# Mutating a minibinder against a YlxR domain-containing protein

Target, a YlxR domain-containing protein from Mycoplasmatota: MNEKNKIPYTRKCIITNEIVNHELLIRFDYNKSKNEVNLDLDRTLKGRGCYMLLNVENWTKAKKTKALNRAFRTNVSKETYDKIDKIIQEVLNEQEKYKN

Starting minibinder: SEEEIQRKIKELRKELKGDNYALQNLMKQFMRKVRKKGEKLTEKEFDEIAERFLNNVEELPDDVKKRLKKIFGLEKKEGIIVLREFAKEVLNQ

This is the structural model for those sequences.
Amino acid sequence: MNEKNKIPYTRKCIITNEIVNHELLIRFDYNKSKNEVNLDLDRTLKGRGCYMLLNVENWTKAKKTKALNRAFRTNVSKETYDKIDKIIQEVLNEQEKYKN
Amino acid sequence: SEEEIQRKIKELRKELKGDNYALQNLMKQFMRKVRKKGEKLTEKEFDEIAERFLNNVEELPDDVKKRLKKIFGLEKKEGIIVLREFAKEVLNQ
């Protein structure tokens, strides 16, 4: 990866359509064989990815508009959105320790 | 000096309070890696995690990047010192 002359690997935020280096985004993973969608905080999952710039507004819009369903072209259950939401809320709450 | 490091940490926290969502995400990833290793984290491993963070700062918008270079310094060694003290403070909260 430490190749100064290589173009950074970019991805589109599924909410804002902004194209940025993927390291600046959170990753969602779709495992097609198991039909499972998970938040991939550690970047260890091997499925199809989609990416989003994480903030409250973007995640709220993602839930409201079923953005993961569109990105993965599959039905993503309410239970899956609720599970991911719980993790995202924990991540956002942990960030408060960095501010003070 | 320790006082200079503390001033830089205060400025970093100020940047994190703003709408710098990309920086916030980089910081969350950095702290997640540090926390995951816990007491087993070696100095070399910390330096590698911190260097990745600092490399990704280069991908931020120019105005944010310029302010962060004042915080972390121009050399990786300086930025690692700031990040180490910052991480220690966060883990003690």
């Amino acid at each position: 990866m430490n190749e100064k002359n290589k173009i950074p690997y970019t991805r589109k935020c599924i909410i804002t359509n902004e194209i940025v280096n993927h390291e600046l985004l959170i990753r969602f993973d779709y495992n097609k064989s198991k039909n499972e969608v998970n938040l991939d905080l550690d970047r260890t999952l091997k499925g199809r990815g989609c990416y989003m710039l994480l903030n409250v507004e973007n995640w709220t819009k993602a839930k409201k508009t079923k953005a993961l369903n569109r990105a993965f072209r599959t039905n993503v259950s309410k239970e899956t959105y609720d599970k991911i939401d719980k993790i995202i809320q924990e991540v956002l709450n942990e960030q408060e320790k960095y501010k003070n | 000096s320790e006082e200079e490091i503390q001033r830089k940490i205060k400025e970093l926290r100020k940047e994190l309070k703003g709408d710098n969502y990309a920086l916030q995400n980089l910081m969350k990833q950095f702290m997640r890696k540090v926390r995951k290793k816990g007491e087993k984290l070696t100095e070399k491993e910390f330096d590698e995690i911190a260097e990745r963070f600092l490399n990704n700062v280069e991908e931020l918008p120019d105005d944010v990047k310029k302010r962060l270079k004042k915080i972390f310094g121009l050399e990786k060694k300086e930025g690692i010192i700031v990040l180490r003290e910052f991480a220690k403070e966060v883990l003690n909260q």

All structures and binding effects here are computed predictions that await experimental testing.

## R35N and L60V

How does the starting binder respond to R35N with L60V? Predicted binding is weaker. The binder loses R35's salt bridge to target E94, and the shorter V60 only grazes target L24, where leucine rested. Either loss could be responsible.

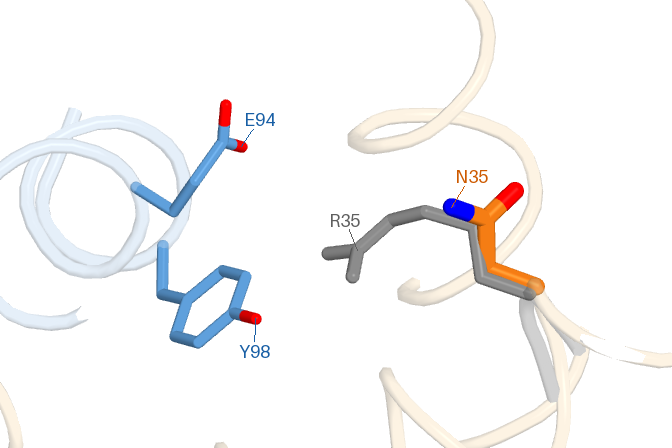
R35N near target E94 and Y98, with the old side chain gray, the new one orange and target residues blue. Only one of the repeated predictions is pictured each time, with dashes for its possible hydrogen bonds; a bond that most other predictions lack is treated as absent in the text.

## Q93E

What does Q93E do at the binder's C-terminus? The mutant scores below the parent, still the starting design. Q93 lies against target K97 and hydrogen-bonds to its backbone. Glutamate, whose side chain cannot donate a hydrogen bond, hardly meets K97 despite their opposite charges.

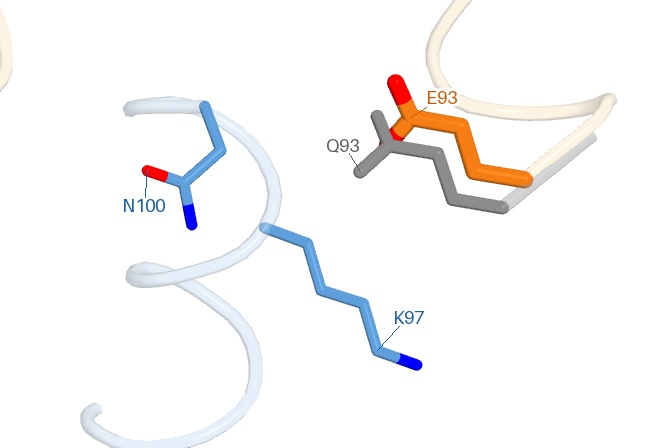
Q93E beside target K97 and N100.

## L16M

Does L16M in the binder's first helix matter? Predicted binding is essentially unchanged, and the parent stays. Methionine preserves leucine's contact with target Y98 and also reaches K99, suggesting that either hydrophobic side chain serves.

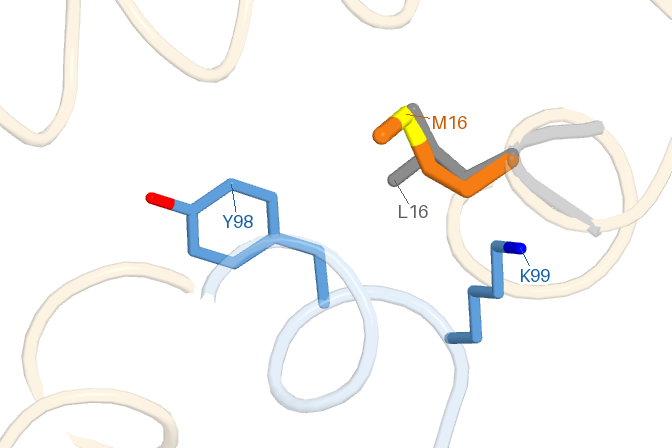
L16M with target Y98 and K99.

## N56K

What follows from N56K in the binder's third helix? The predicted loss is large. N56 sits against target E23, so lysine might seem a natural partner, but the mutant has no reliable modelled placement, leaving the cause uncertain.

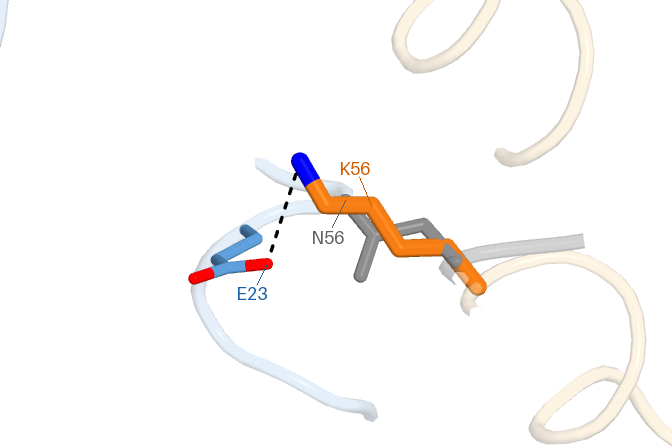
N56K next to target E23.

## L16R

How does L16R fare? It scores far below the parent. Leucine leans on target Y98, whereas the mutant cannot be positioned with confidence. Since methionine is tolerated, the likely problem is a charge in a hydrophobic contact.

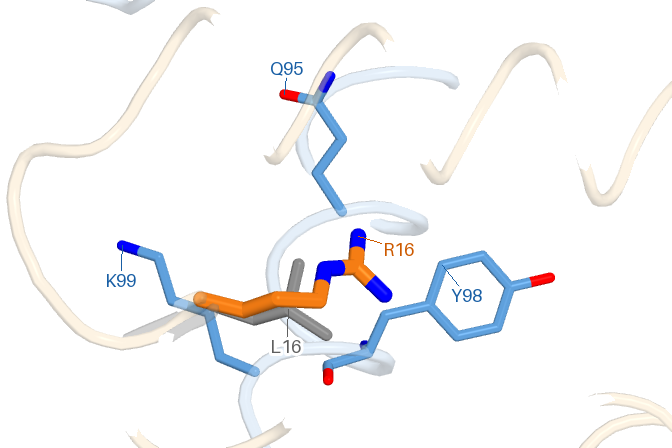
L16R near target Q95, Y98 and K99.

## K17E and Q93H

What happens when K17E accompanies Q93H? The predicted effect is about neutral, and neither is kept. Binder position 17 still touches target K99 and adds a hydrogen bond to the N100 backbone, while H93 stays against target K97 without glutamine's backbone bond. Elsewhere, binder R13 gains a bond to the target's K99 backbone, and binder L16 leaves target Y98. These changes may cancel.

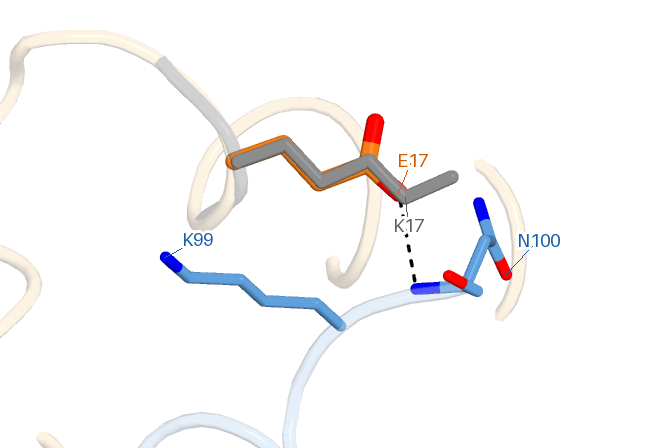
K17E alongside target K99 and N100.

## R13E

What does the charge reversal R13E bring? Predicted binding is much weaker. In the parent, R13 hydrogen-bonds to the backbone of target K97 and Y98 and lies along Y98, K99 and N100. The mutant's placement is uncertain, but glutamate presumably cannot replace arginine's reach and hydrogen-bond donors.

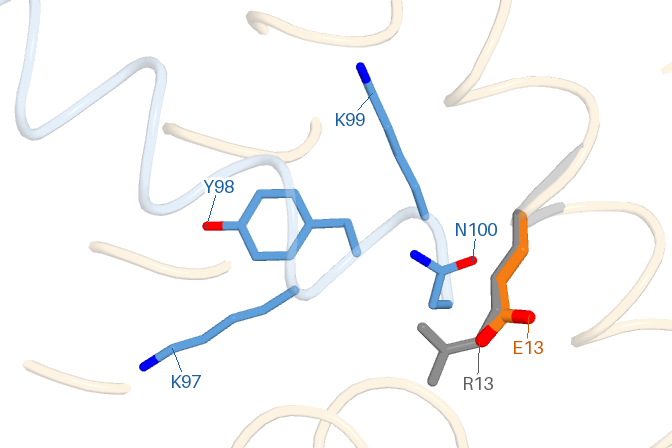
R13E laid onto the parent's pose, with target K97, Y98, K99 and N100.

## R32K

And R32K, which preserves the charge? The predicted effect is strongly negative. From the binder's second helix, R32 touches target L41 and forms a salt bridge with D42. Lysine yields no dependable complex, suggesting that arginine's length or broad guanidinium group matters beyond charge.

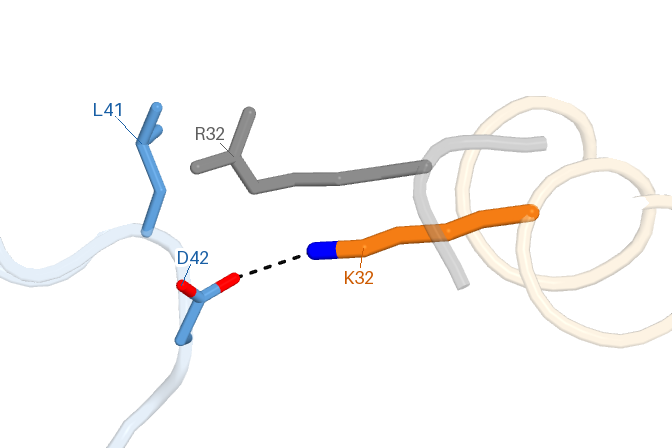
R32K by target L41 and D42.

## N25R

Where does N25R leave the binder? It scores far below the parent. N25, in the second helix, hydrogen-bonds to the backbone of target L24 and L25. No trustworthy arrangement emerges with arginine, whose charge may be unwelcome beside these hydrophobic residues.

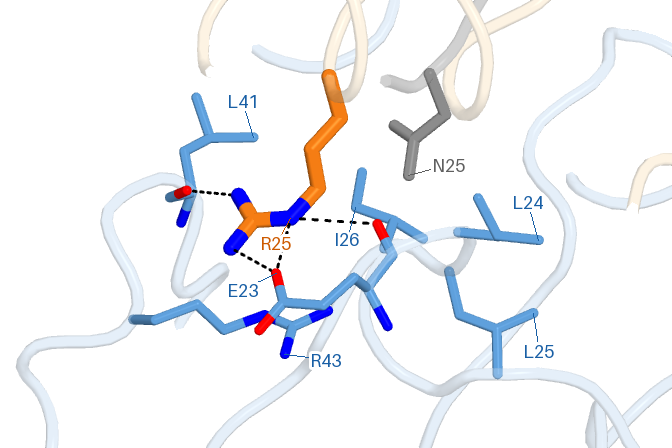
N25R among target E23, L24, L25, I26, L41 and R43.

## Y21Q

What comes of Y21Q in the same helix? A large predicted loss results. Tyrosine covers target L53 and N55, whereas glutamine contacts only N55, adding a hydrogen bond there. New contacts from binder N25, Q29 and N56 do not compensate, which suggests that the ring against L53 is important.

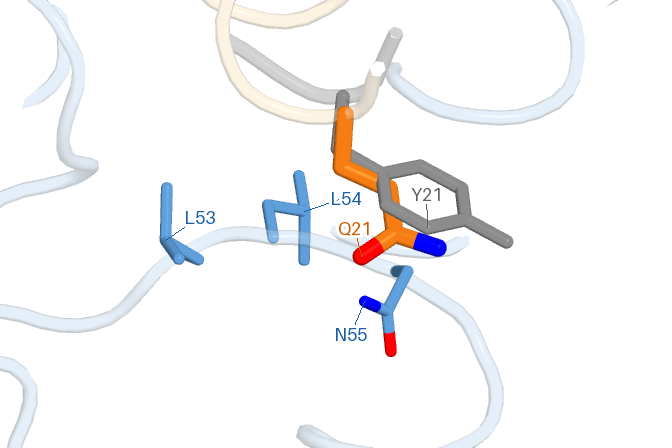
Y21Q facing target L53, L54 and N55.

## L60Y

How does the loop mutation L60Y compare? Predicted binding is far weaker. Binder L60 nestles against target L24, and the mutant has no convincing docked position. Tyrosine may be the wrong shape for this spot.

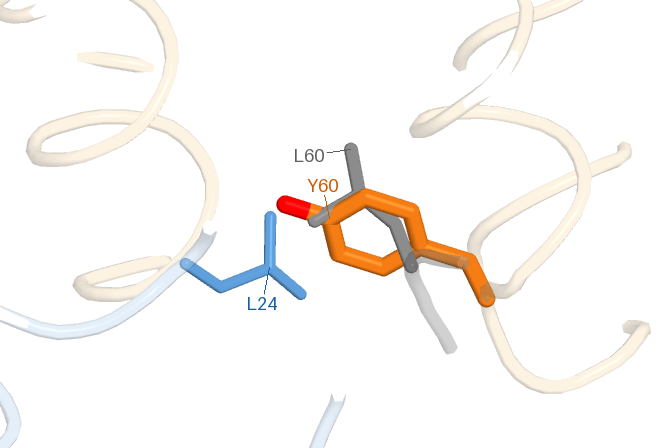
L60Y beside target L24.

## L60M

What about L60M at the same position? This mutant also scores far below the parent. Methionine only brushes target L24, and binder N25 loses its bond to that residue's backbone, although binder N56 gains one to target E23. Leucine's particular shape seems to matter more than hydrophobicity alone.

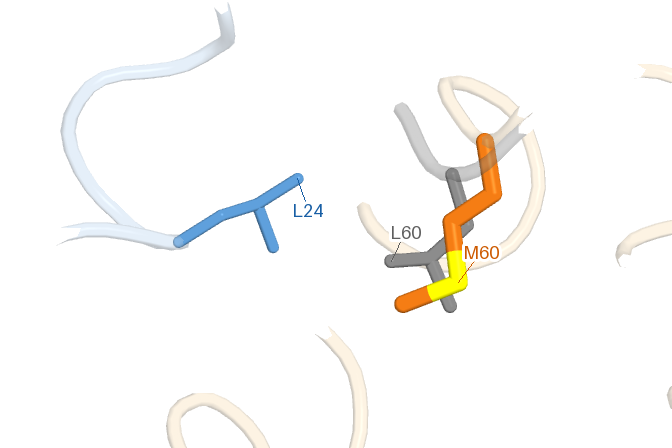
L60M with target L24.

## N56L

What effect does N56L have? Predicted binding is stronger, and this mutant becomes the parent. Leucine keeps the contact with target E23 and extends to target N21. Given lysine's result, nonpolar packing apparently suits this site better than an opposite charge; even polar target side chains offer carbon atoms to lean on.

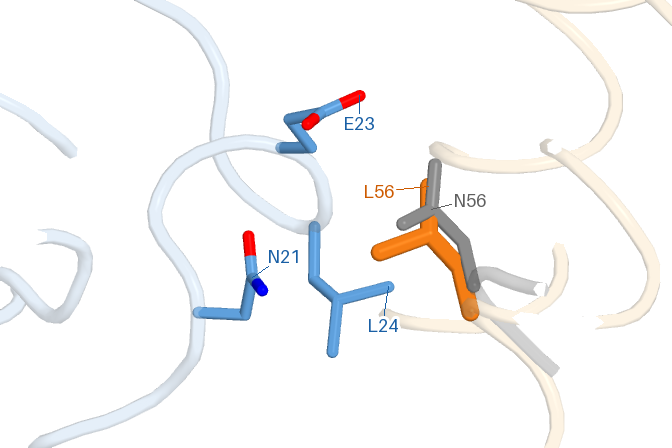
N56L near target N21, E23 and L24.

## A22E and L60I

How does the new parent take A22E with L60I? The predicted effect is sharply negative. Both positions still contact target L24, and binder E22 also reaches target L53, but its charge comes close to target E18. Binder N25 also loses its bond to the target's L24 backbone. Repulsion is plausible, though position 60 is sensitive too and the mutations are not separated.

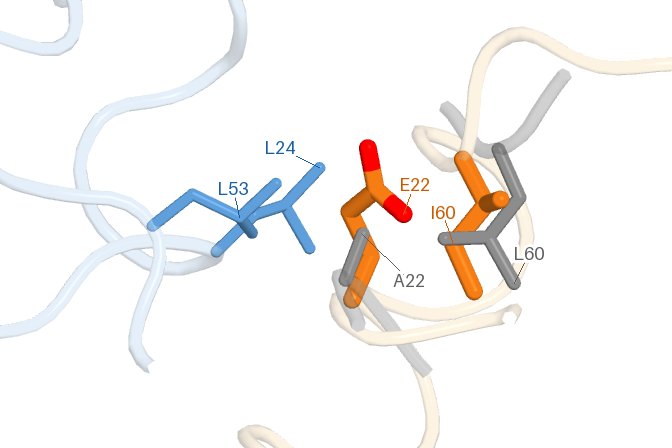
A22E and L60I with target L24 and L53.

## Y21F and K28Q

What do Y21F and K28Q do together? They give a predicted gain, and both join N56L in the parent. Binder F21 retains the ring contacts with target L53 and N55. Q28 stays against target V91 and Q95, loses lysine's hydrogen bond to Q95 and reaches Y98, while the backbone of binder Q24 gains a bond to Q95. Neither mutation can be credited alone.

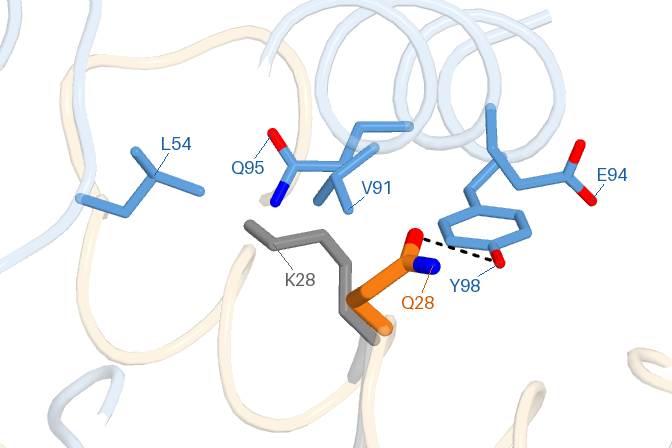
K28Q among target L54, V91, E94, Q95 and Y98.

## N25F

What is the result of N25F? The mutant scores above the parent and replaces it. In that parent, N25 makes only glancing contact with target L24, I26 and Q95. Phenylalanine settles against target L24, L25, I26 and L54, and binder Q29 gains a hydrogen bond to the target's L41 backbone. This hydrophobic patch appears to welcome a large nonpolar ring, unlike charged arginine.

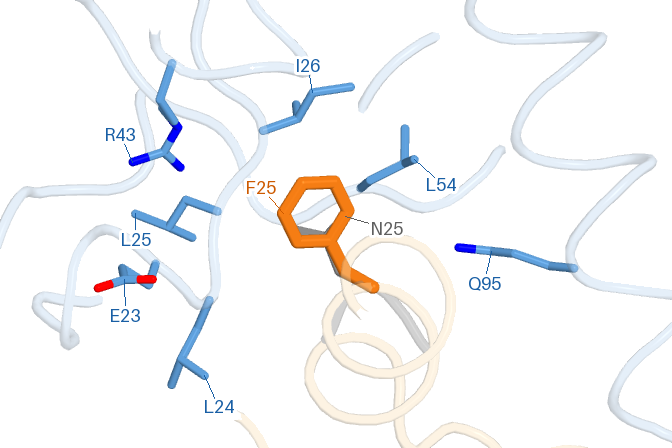
N25F with nearby target residues, including L24, L25, I26 and L54.

## What the target wants from a binder

The best design carries Y21F, N25F, K28Q and N56L, has a confidently modelled interface and scores far above the start.

Its sequence: SEEEIQRKIKELRKELKGDNFALQFLMQQFMRKVRKKGEKLTEKEFDEIAERFLNLVEELPDDVKKRLKKIFGLEKKEGIIVLREFAKEVLNQ

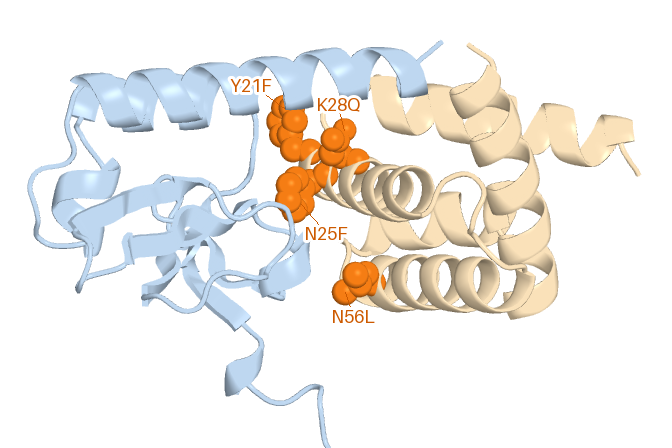
The whole final complex, with the target pale blue, the binder pale orange and side chains that differ from the start as orange spheres.

The predictions favor hydrophobic coverage of the target surface around L24, I26, L53 and L54, with aromatic rings at binder positions 21 and 25 and leucine at 60. Leucine also suits position 56, against target E23. Target Y98 forms a second center, surrounded by binder L16, M27, Q28, M31, F86 and V90, with methionine tolerated at 16.

Around this packing, the predictions favor arginine at 13 for the target's C-terminal backbone, arginine at 32 for target D42 and glutamine at 93 for the backbone of target K97. Binder R35, K36 and R52 retain salt bridges to target E94, D42 and E23, though none is tested alone.

They disfavor arginine at 16 or 25, lysine at 32 or 56, glutamate at 13 or 93, glutamine at 21, and tyrosine or methionine at 60. R35N with L60V and A22E with L60I are disfavored as pairs.